User: Which surface of the target does this minibinder cover? The target is a winged helix-turn-helix transcriptional regulator from Actinomycetes.

Target: MAAMFKALADPVRLRLLSRVASHPNGEACVCDIADVGVSQPTVSHHLKKLREAGLLTSERRATWVYYRPAPGVLASLGEFLADTEKAGKEEISPAARAS

Starting binder: SDEELLKEFAKPDKKDVQENPEPFFNIFNAGLVEFVKRRPKMSKKEAKKLFDKSFKWFARFLRKLGVSKKELKRAYKKHKKKFLKAIEEARKNQ

Folding the sequences together gives this model.
């Protein structure tokens, strides 16, 4: 979780991860995600950073590279977001602790 | 811990979040879609309730980062529609 938030500190990396994570079928061709308002070398740099952070995996198929969220990244996020007890609290409630 | 995660979210420049919150909503949606995809027994009604509860928390978090109520209202309508559509599509292909 923390590595994901560090990678999201950059607006371009956030947009790239967002496009891959929201793409149909769980993967996106680099051609579908690269149009994020910066140059191709800059896009490549950020995709490399996301792979090195363990947030994306990539696979070359013929002439194109395809990207996916790394295994379990979306699942971990979903578990966190779905937990209604998390509510941004610093501590477990006293009632829950007593049990 | 949730406190540690909130500190990680607060590390990005608030200005970046205020100027472009859409990627946060997209990632939020992707996470919840994955959660529901892993639970094929969850009804559409249950998925709607889950979205509403999770979005309420997420919206409060983004409010702390400076996202306006107006923007959150727009995002709710847009992203709930996208969420339900994505679940429908995923279940057709399973």
């Amino acid at each position: 979780m923390a590595a994901m938030f560090k990678a999201l500190a950059d607006p371009v990396r956030l947009r790239l991860l967002s496009r891959v994570a929201s793409h149909p079928n769980g993967e996106a061709c680099v051609c579908d995600i690269a149009d994020v308002g910066v140059s191709q070398p800059t896009v490549s740099h950020h995709l490399k950073k996301l792979r090195e952070a363990g947030l994306l995996t990539s696979e070359r198929r013929a002439t194109w590279v395809y990207y996916r969220p790394a295994p379990g990244v979306l699942a971990s996020l979903g578990e966190f977001l779905a937990d209604t007890e998390k509510a941004g609290k610093e501590e477990i409630s006293p009632a829950a602790r007593a049990s | 811990s949730d406190e540690e995660l909130l500190k990680e979210f607060a590390k990005p420049d608030k200005k970046d979040v205020q100027e472009n919150p859409e990627p946060f909503f997209n990632i939020f949606n992707a996470g919840l879609v994955e959660f529901v995809k892993r639970r094929p027994k969850m009804s559409k009604k249950e998925a709607k309730k889950l979205f509403d509860k999770s979005f309420k928390w997420f919206a409060r978090f983004l409010r702390k980062l400076g996202v306006s109520k107006k923007e959150l209202k727009r995002a709710y309508k847009k992203h709930k529609k996208k969420f339900l559509k994505a679940i429908e599509e995923a279940r057709k292909n399973q």

Reply: It covers a largely hydrophobic, helical surface, running from target Phe5 to Ser18 and from Leu74 to Ala87. All structures and outcomes here are computed predictions, with no experimental check.

User: What does tryptophan in place of binder Leu32 do?

Reply: Leu32, in helix 3, rests against target Leu81 and Ala82. Predicted binding is reduced, so the starting design remains the reference, the best so far, on which each step builds. The variant cannot be placed confidently; the indole may be too bulky.

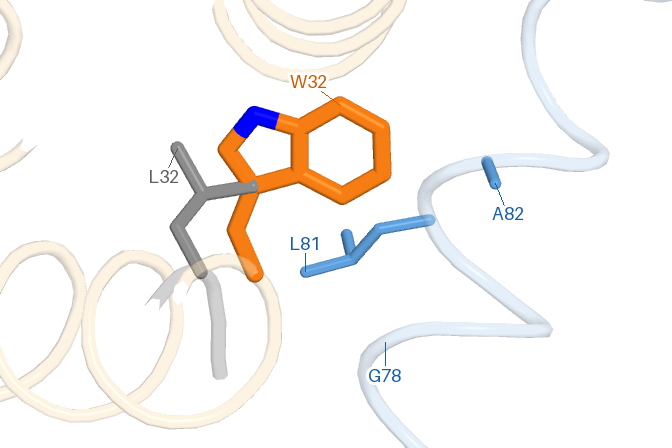
Tryptophan (orange) in place of Leu32 (gray), with target Gly78, Leu81 and Ala82 (blue). The close-ups each come from a single predicted structure, whose polar contacts are dashed; the text counts only contacts that most of the models share.

User: And phenylalanine in place of Pro12?

Reply: This loop proline touches target Ala9. Predicted binding is improved, and the variant becomes the reference. The ring reaches target Ala9, Asp10, Pro11 and Leu14, probably burying more nonpolar surface. Binder Phe9 gains target Ala9, while binder Asp16 loosens from target Pro11.

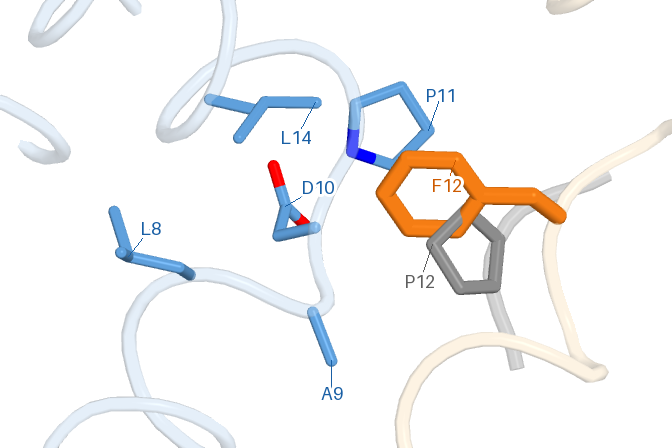
Phenylalanine in place of Pro12, with target Ala9, Asp10, Pro11 and Leu14.

User: Lysine in place of Glu4?

Reply: Glu4, in helix 1, has no lasting contact with the target. This step improves predicted binding and is carried forward. Lysine finds no stable partner either, so contacts do not explain the gain.

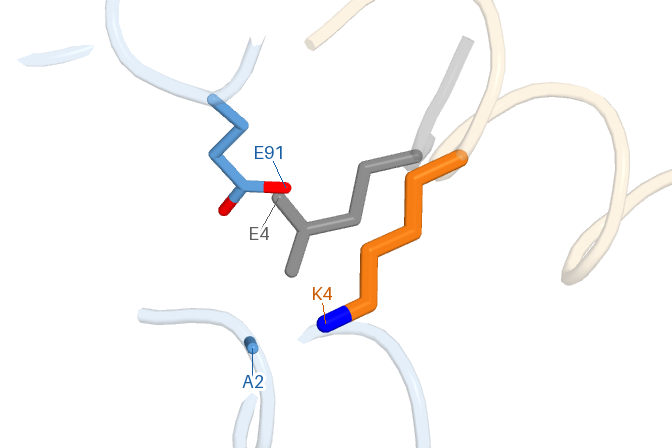
Lysine in place of Glu4, with target Ala2 and Glu91.

User: What about glutamate in place of Asp16?

Reply: Asp16, in helix 2, now only grazes target Pro11. Predicted binding is essentially unchanged. The longer side chain settles against Pro11 without evident benefit, and the reference keeps aspartate.

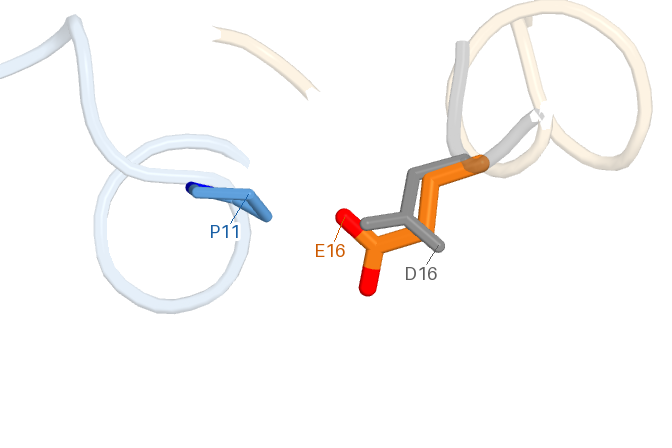
Glutamate in place of Asp16, with target Pro11.

User: Arginine in place of Lys82?

Reply: Lys82 sits in helix 5, outside the interface. With predicted binding about the same, lysine stays. Arginine preserves the charge and likewise forms no persistent contact.

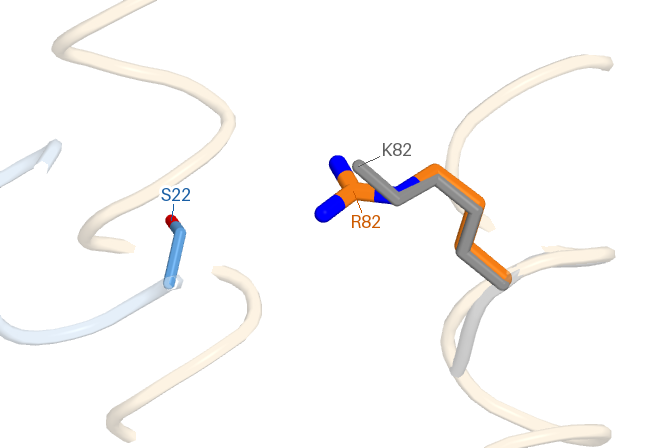
Arginine in place of Lys82, with target Ser22.

User: How does aspartate in place of Phe12 fare?

Reply: Phe12 covers target Ala9, Asp10, Pro11 and Leu14. Predicted binding is sharply reduced. Aspartate holds none of these contacts, the binder shifts, and its Phe9 loses target Leu8. A short, charged group probably suits this mostly nonpolar patch poorly.

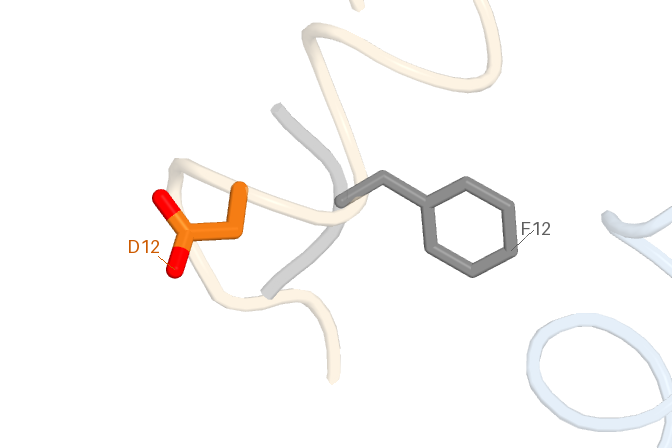
Aspartate in place of Phe12, with no target residue near enough to draw.

User: Asparagine in place of Ile27?

Reply: Ile27, in helix 3, nestles among target Leu14, Leu17, Ser18 and Leu77. The substitution greatly reduces predicted binding. No reliable bound arrangement emerges, plausibly because a polar amide is costly to bury among leucines.

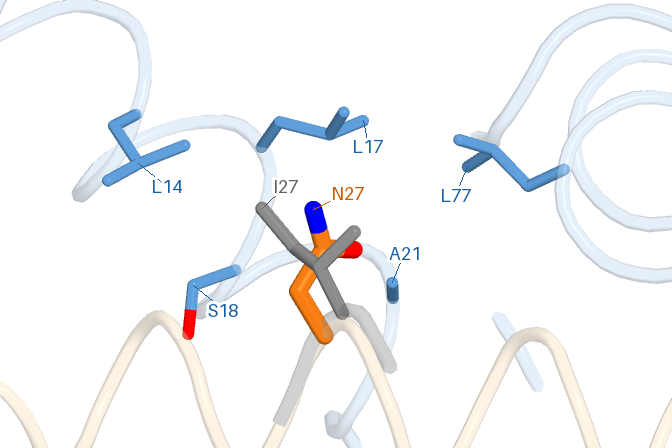
Asparagine in place of Ile27, overlaid on the reference pose with target Leu14, Leu17, Ser18 and Leu77.

User: And tryptophan in place of Phe9?

Reply: Phe9, in helix 1, meets target Phe5, Leu8 and Ala9. Predicted binding is reduced. Tryptophan keeps those partners and hydrogen bonds to the Phe5 backbone. The binder moves, bringing its Leu5 onto target Met1 and Ala2, and its Leu6 onto target Phe80. The added contacts do not explain the loss, though accommodating the larger ring may compromise the overall fit.

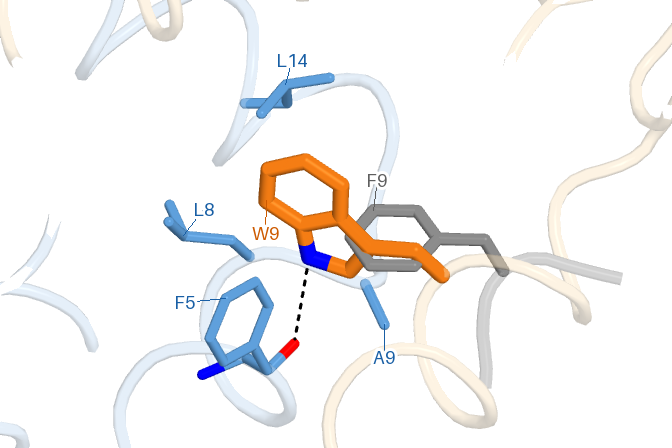
Tryptophan in place of Phe9, with target Phe5, Leu8 and Ala9.

User: Leucine in place of Phe28?

Reply: Phe28, in helix 3, leans on target Leu81. Here predicted binding is reduced. Leucine still reaches Leu81, but the binder repositions: its Phe12 gains target Leu8, while its Phe9 loses target Leu8 and Ala9. The aromatic ring may help brace neighboring contacts.

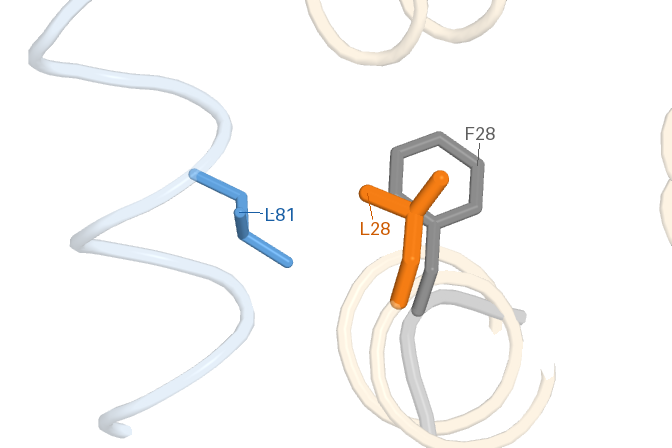
Leucine in place of Phe28, with target Leu81.

User: What comes of histidine in place of Leu50?

Reply: Leu50, in helix 4, contacts target Ala82. Predicted binding is practically unchanged, and leucine stays. Histidine only brushes Ala82, suggesting that this contact contributes little.

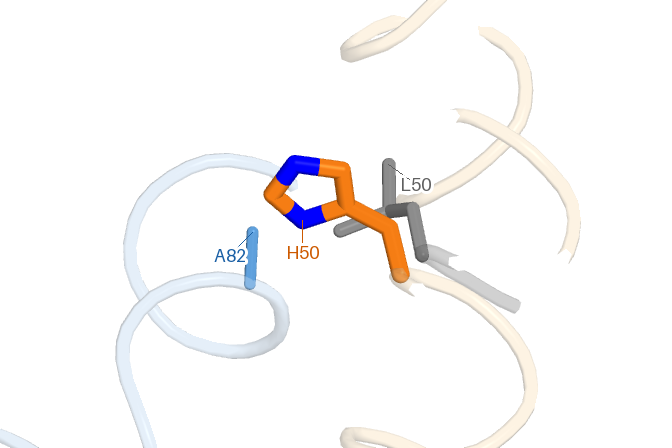
Histidine in place of Leu50, with target Ala82.

User: Tyrosine in place of Ala30?

Reply: Ala30, in helix 3, lies just within reach of target Ala21 and Leu74. Predicted binding is strongly reduced. Tyrosine presses against both and adds target Pro69, so lost contact is not the explanation. The ring may crowd a spot where the helix approaches closely.

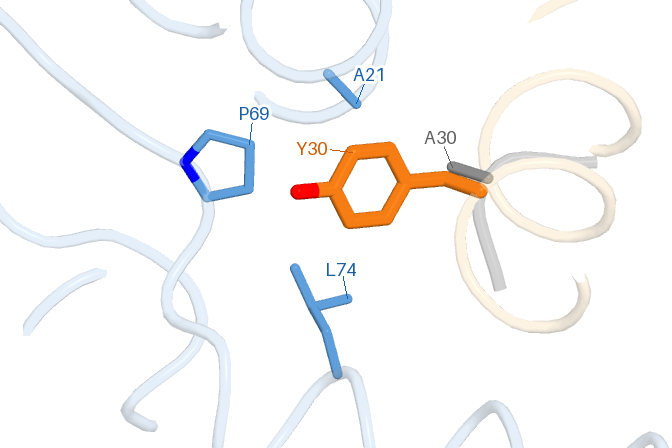
Tyrosine in place of Ala30, with target Ala21, Pro69 and Leu74.

User: Isoleucine in place of Arg38?

Reply: Arg38, ending helix 3, lies against target Ala75. This step leaves predicted binding roughly unchanged and is not kept. Isoleucine hardly reaches Ala75, so neither the charge nor close packing seems essential.

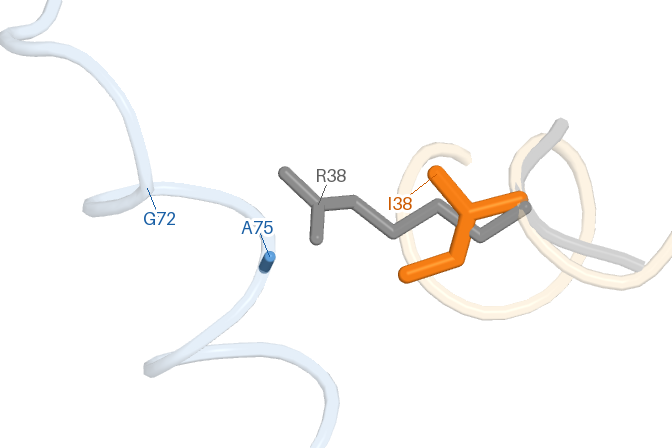
Isoleucine in place of Arg38, with target Gly72 and Ala75.

User: How about tyrosine in place of Trp57?

Reply: Trp57, in helix 4, touches target Phe80 and Thr84 in the reference. Predicted binding is much the same, so tryptophan remains. Tyrosine retains only Thr84; a smaller aromatic apparently suffices.

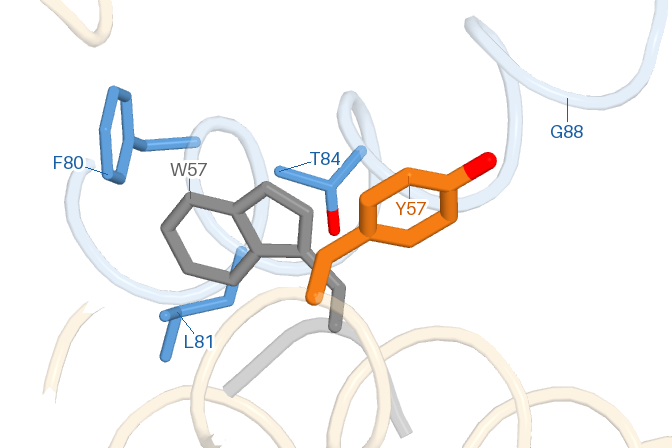
Tyrosine in place of Trp57, with target Phe80, Leu81 and Thr84.

User: Proline in place of Phe12?

Reply: Phe12 spans target Ala9, Asp10, Pro11 and Leu14. Restoring proline greatly reduces predicted binding. It reaches only Ala9, and as the binder shifts, its Leu5 loses target Phe80 and its Phe9 loses target Ala9. Together with the aspartate result, this suggests the loop needs a large hydrophobic anchor.

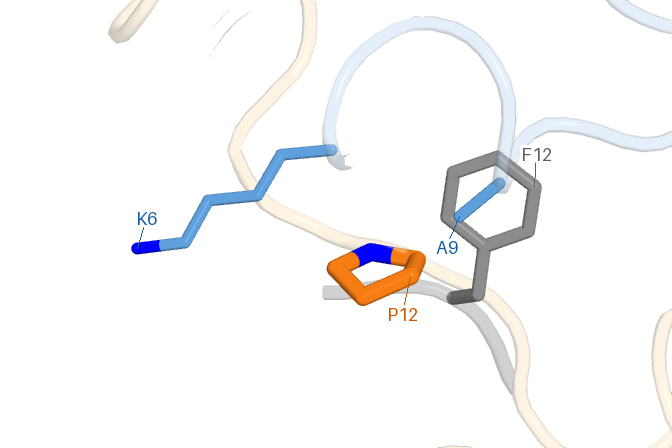
Proline in place of Phe12, with target Lys6 and Ala9.

User: Tryptophan in place of Asn20?

Reply: This loop asparagine skims target Arg15. Predicted binding shows no real change, and the reference stands. Tryptophan only grazes target Arg15 and Arg19, probably staying mostly exposed to solvent.

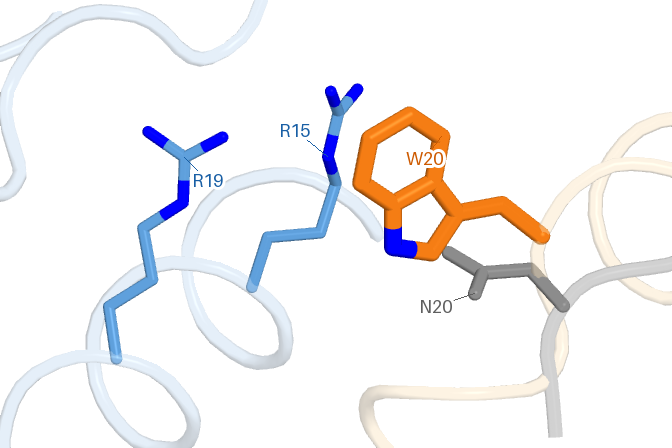
Tryptophan in place of Asn20, with target Arg15 and Arg19.

User: And leucine in place of Asp2?

Reply: Asp2, near the binder's amino terminus, lightly touches target Ala87. Predicted binding is effectively unchanged, so aspartate stays. Leucine has no steady partner, and a new contact between binder Glu8 and target Phe5 brings no evident advantage.

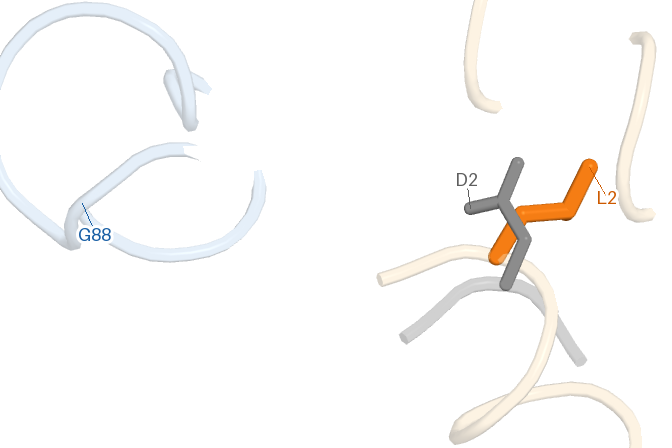
Leucine in place of Asp2, with target Gly88.

User: Glutamine in place of Pro23?

Reply: Pro23, early in helix 3, sits against target Leu14 and Arg15. The result is reduced predicted binding. Glutamine keeps both contacts and hydrogen bonds to the Arg15 backbone, which leaves the loss unexplained. Proline's rigidity may help shape the start of the helix.

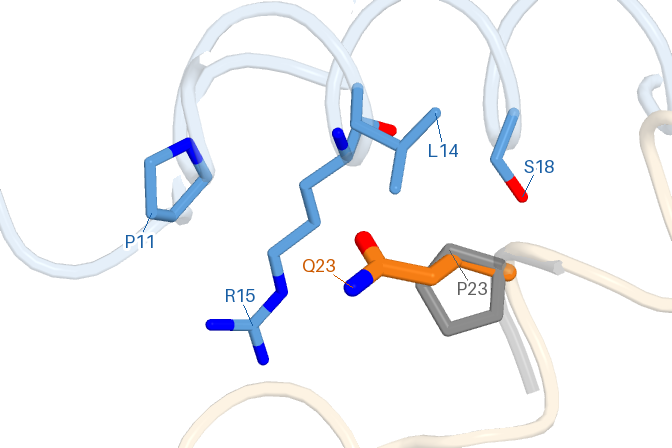
Glutamine in place of Pro23, with target Pro11, Leu14, Arg15 and Ser18.

User: Lysine in place of Arg38?

Reply: Arg38 rests on target Ala75. Predicted binding is about unchanged, and arginine is retained. Lysine, also long and positive, makes the same contact.

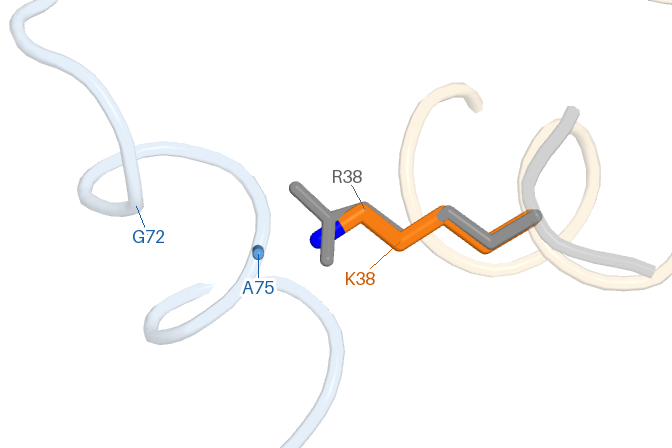
Lysine in place of Arg38, with target Gly72 and Ala75.

User: What about glutamate in place of Phe58?

Reply: Phe58, in helix 4, contacts target Leu81. Predicted binding is improved, making this the reference. Glutamate scarcely touches Leu81, and the binder resettles: its Lys4 gains target Ala2, and its Glu8 and Phe12 gain target Phe5. Binder Phe9 loses target Leu8 and Ala9, and binder Phe12 loses target Asp10. The benefit may come from this rearrangement, since glutamate's own contacts do not account for it.

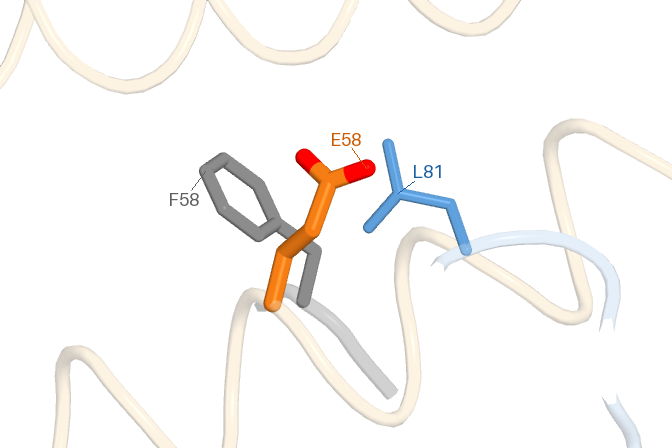
Glutamate in place of Phe58, with target Leu81.

User: Which design is best overall?

Reply: The one combining Lys4, Phe12 and Glu58: SDEKLLKEFAKFDKKDVQENPEPFFNIFNAGLVEFVKRRPKMSKKEAKKLFDKSFKWEARFLRKLGVSKKELKRAYKKHKKKFLKAIEEARKNQ

Its predicted binding is greatly improved over the start, and its interface is modelled with confidence.

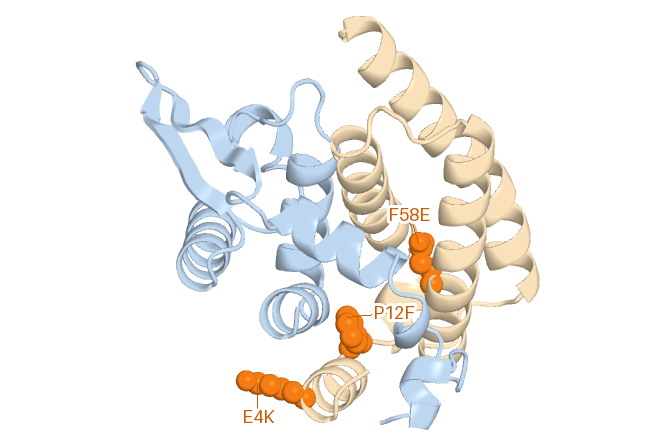
The final complex, with the target pale blue, the binder pale orange and the substituted side chains as orange spheres.

User: What does this target want from a binder?

Reply: The predictions favor hydrophobic cover of both helical stretches. Binder position 12 does best with an aromatic ring, which ends up on target Phe5, Leu8 and Ala9. Along binder helix 3, they favor rigid Pro23 against target Leu14, nonpolar Ile27 among the target's leucines, small Ala30, and Phe28 and Leu32 against target Leu81.

Binder Lys4 and Glu58 are favored for less certain reasons, while positions 2, 16, 20, 38, 50, 57 and 82 tolerate the substitutions tried. The final model also has salt bridges from binder Asp16 to target Arg15 and from binder Arg39 to target Glu79, though no step isolates their value.

The predictions argue against aspartate or proline at binder position 12, glutamine at 23, a polar amide at 27, shrinking 28 to leucine, and bulkier side chains at 9, 30 or 32, even where these add contacts.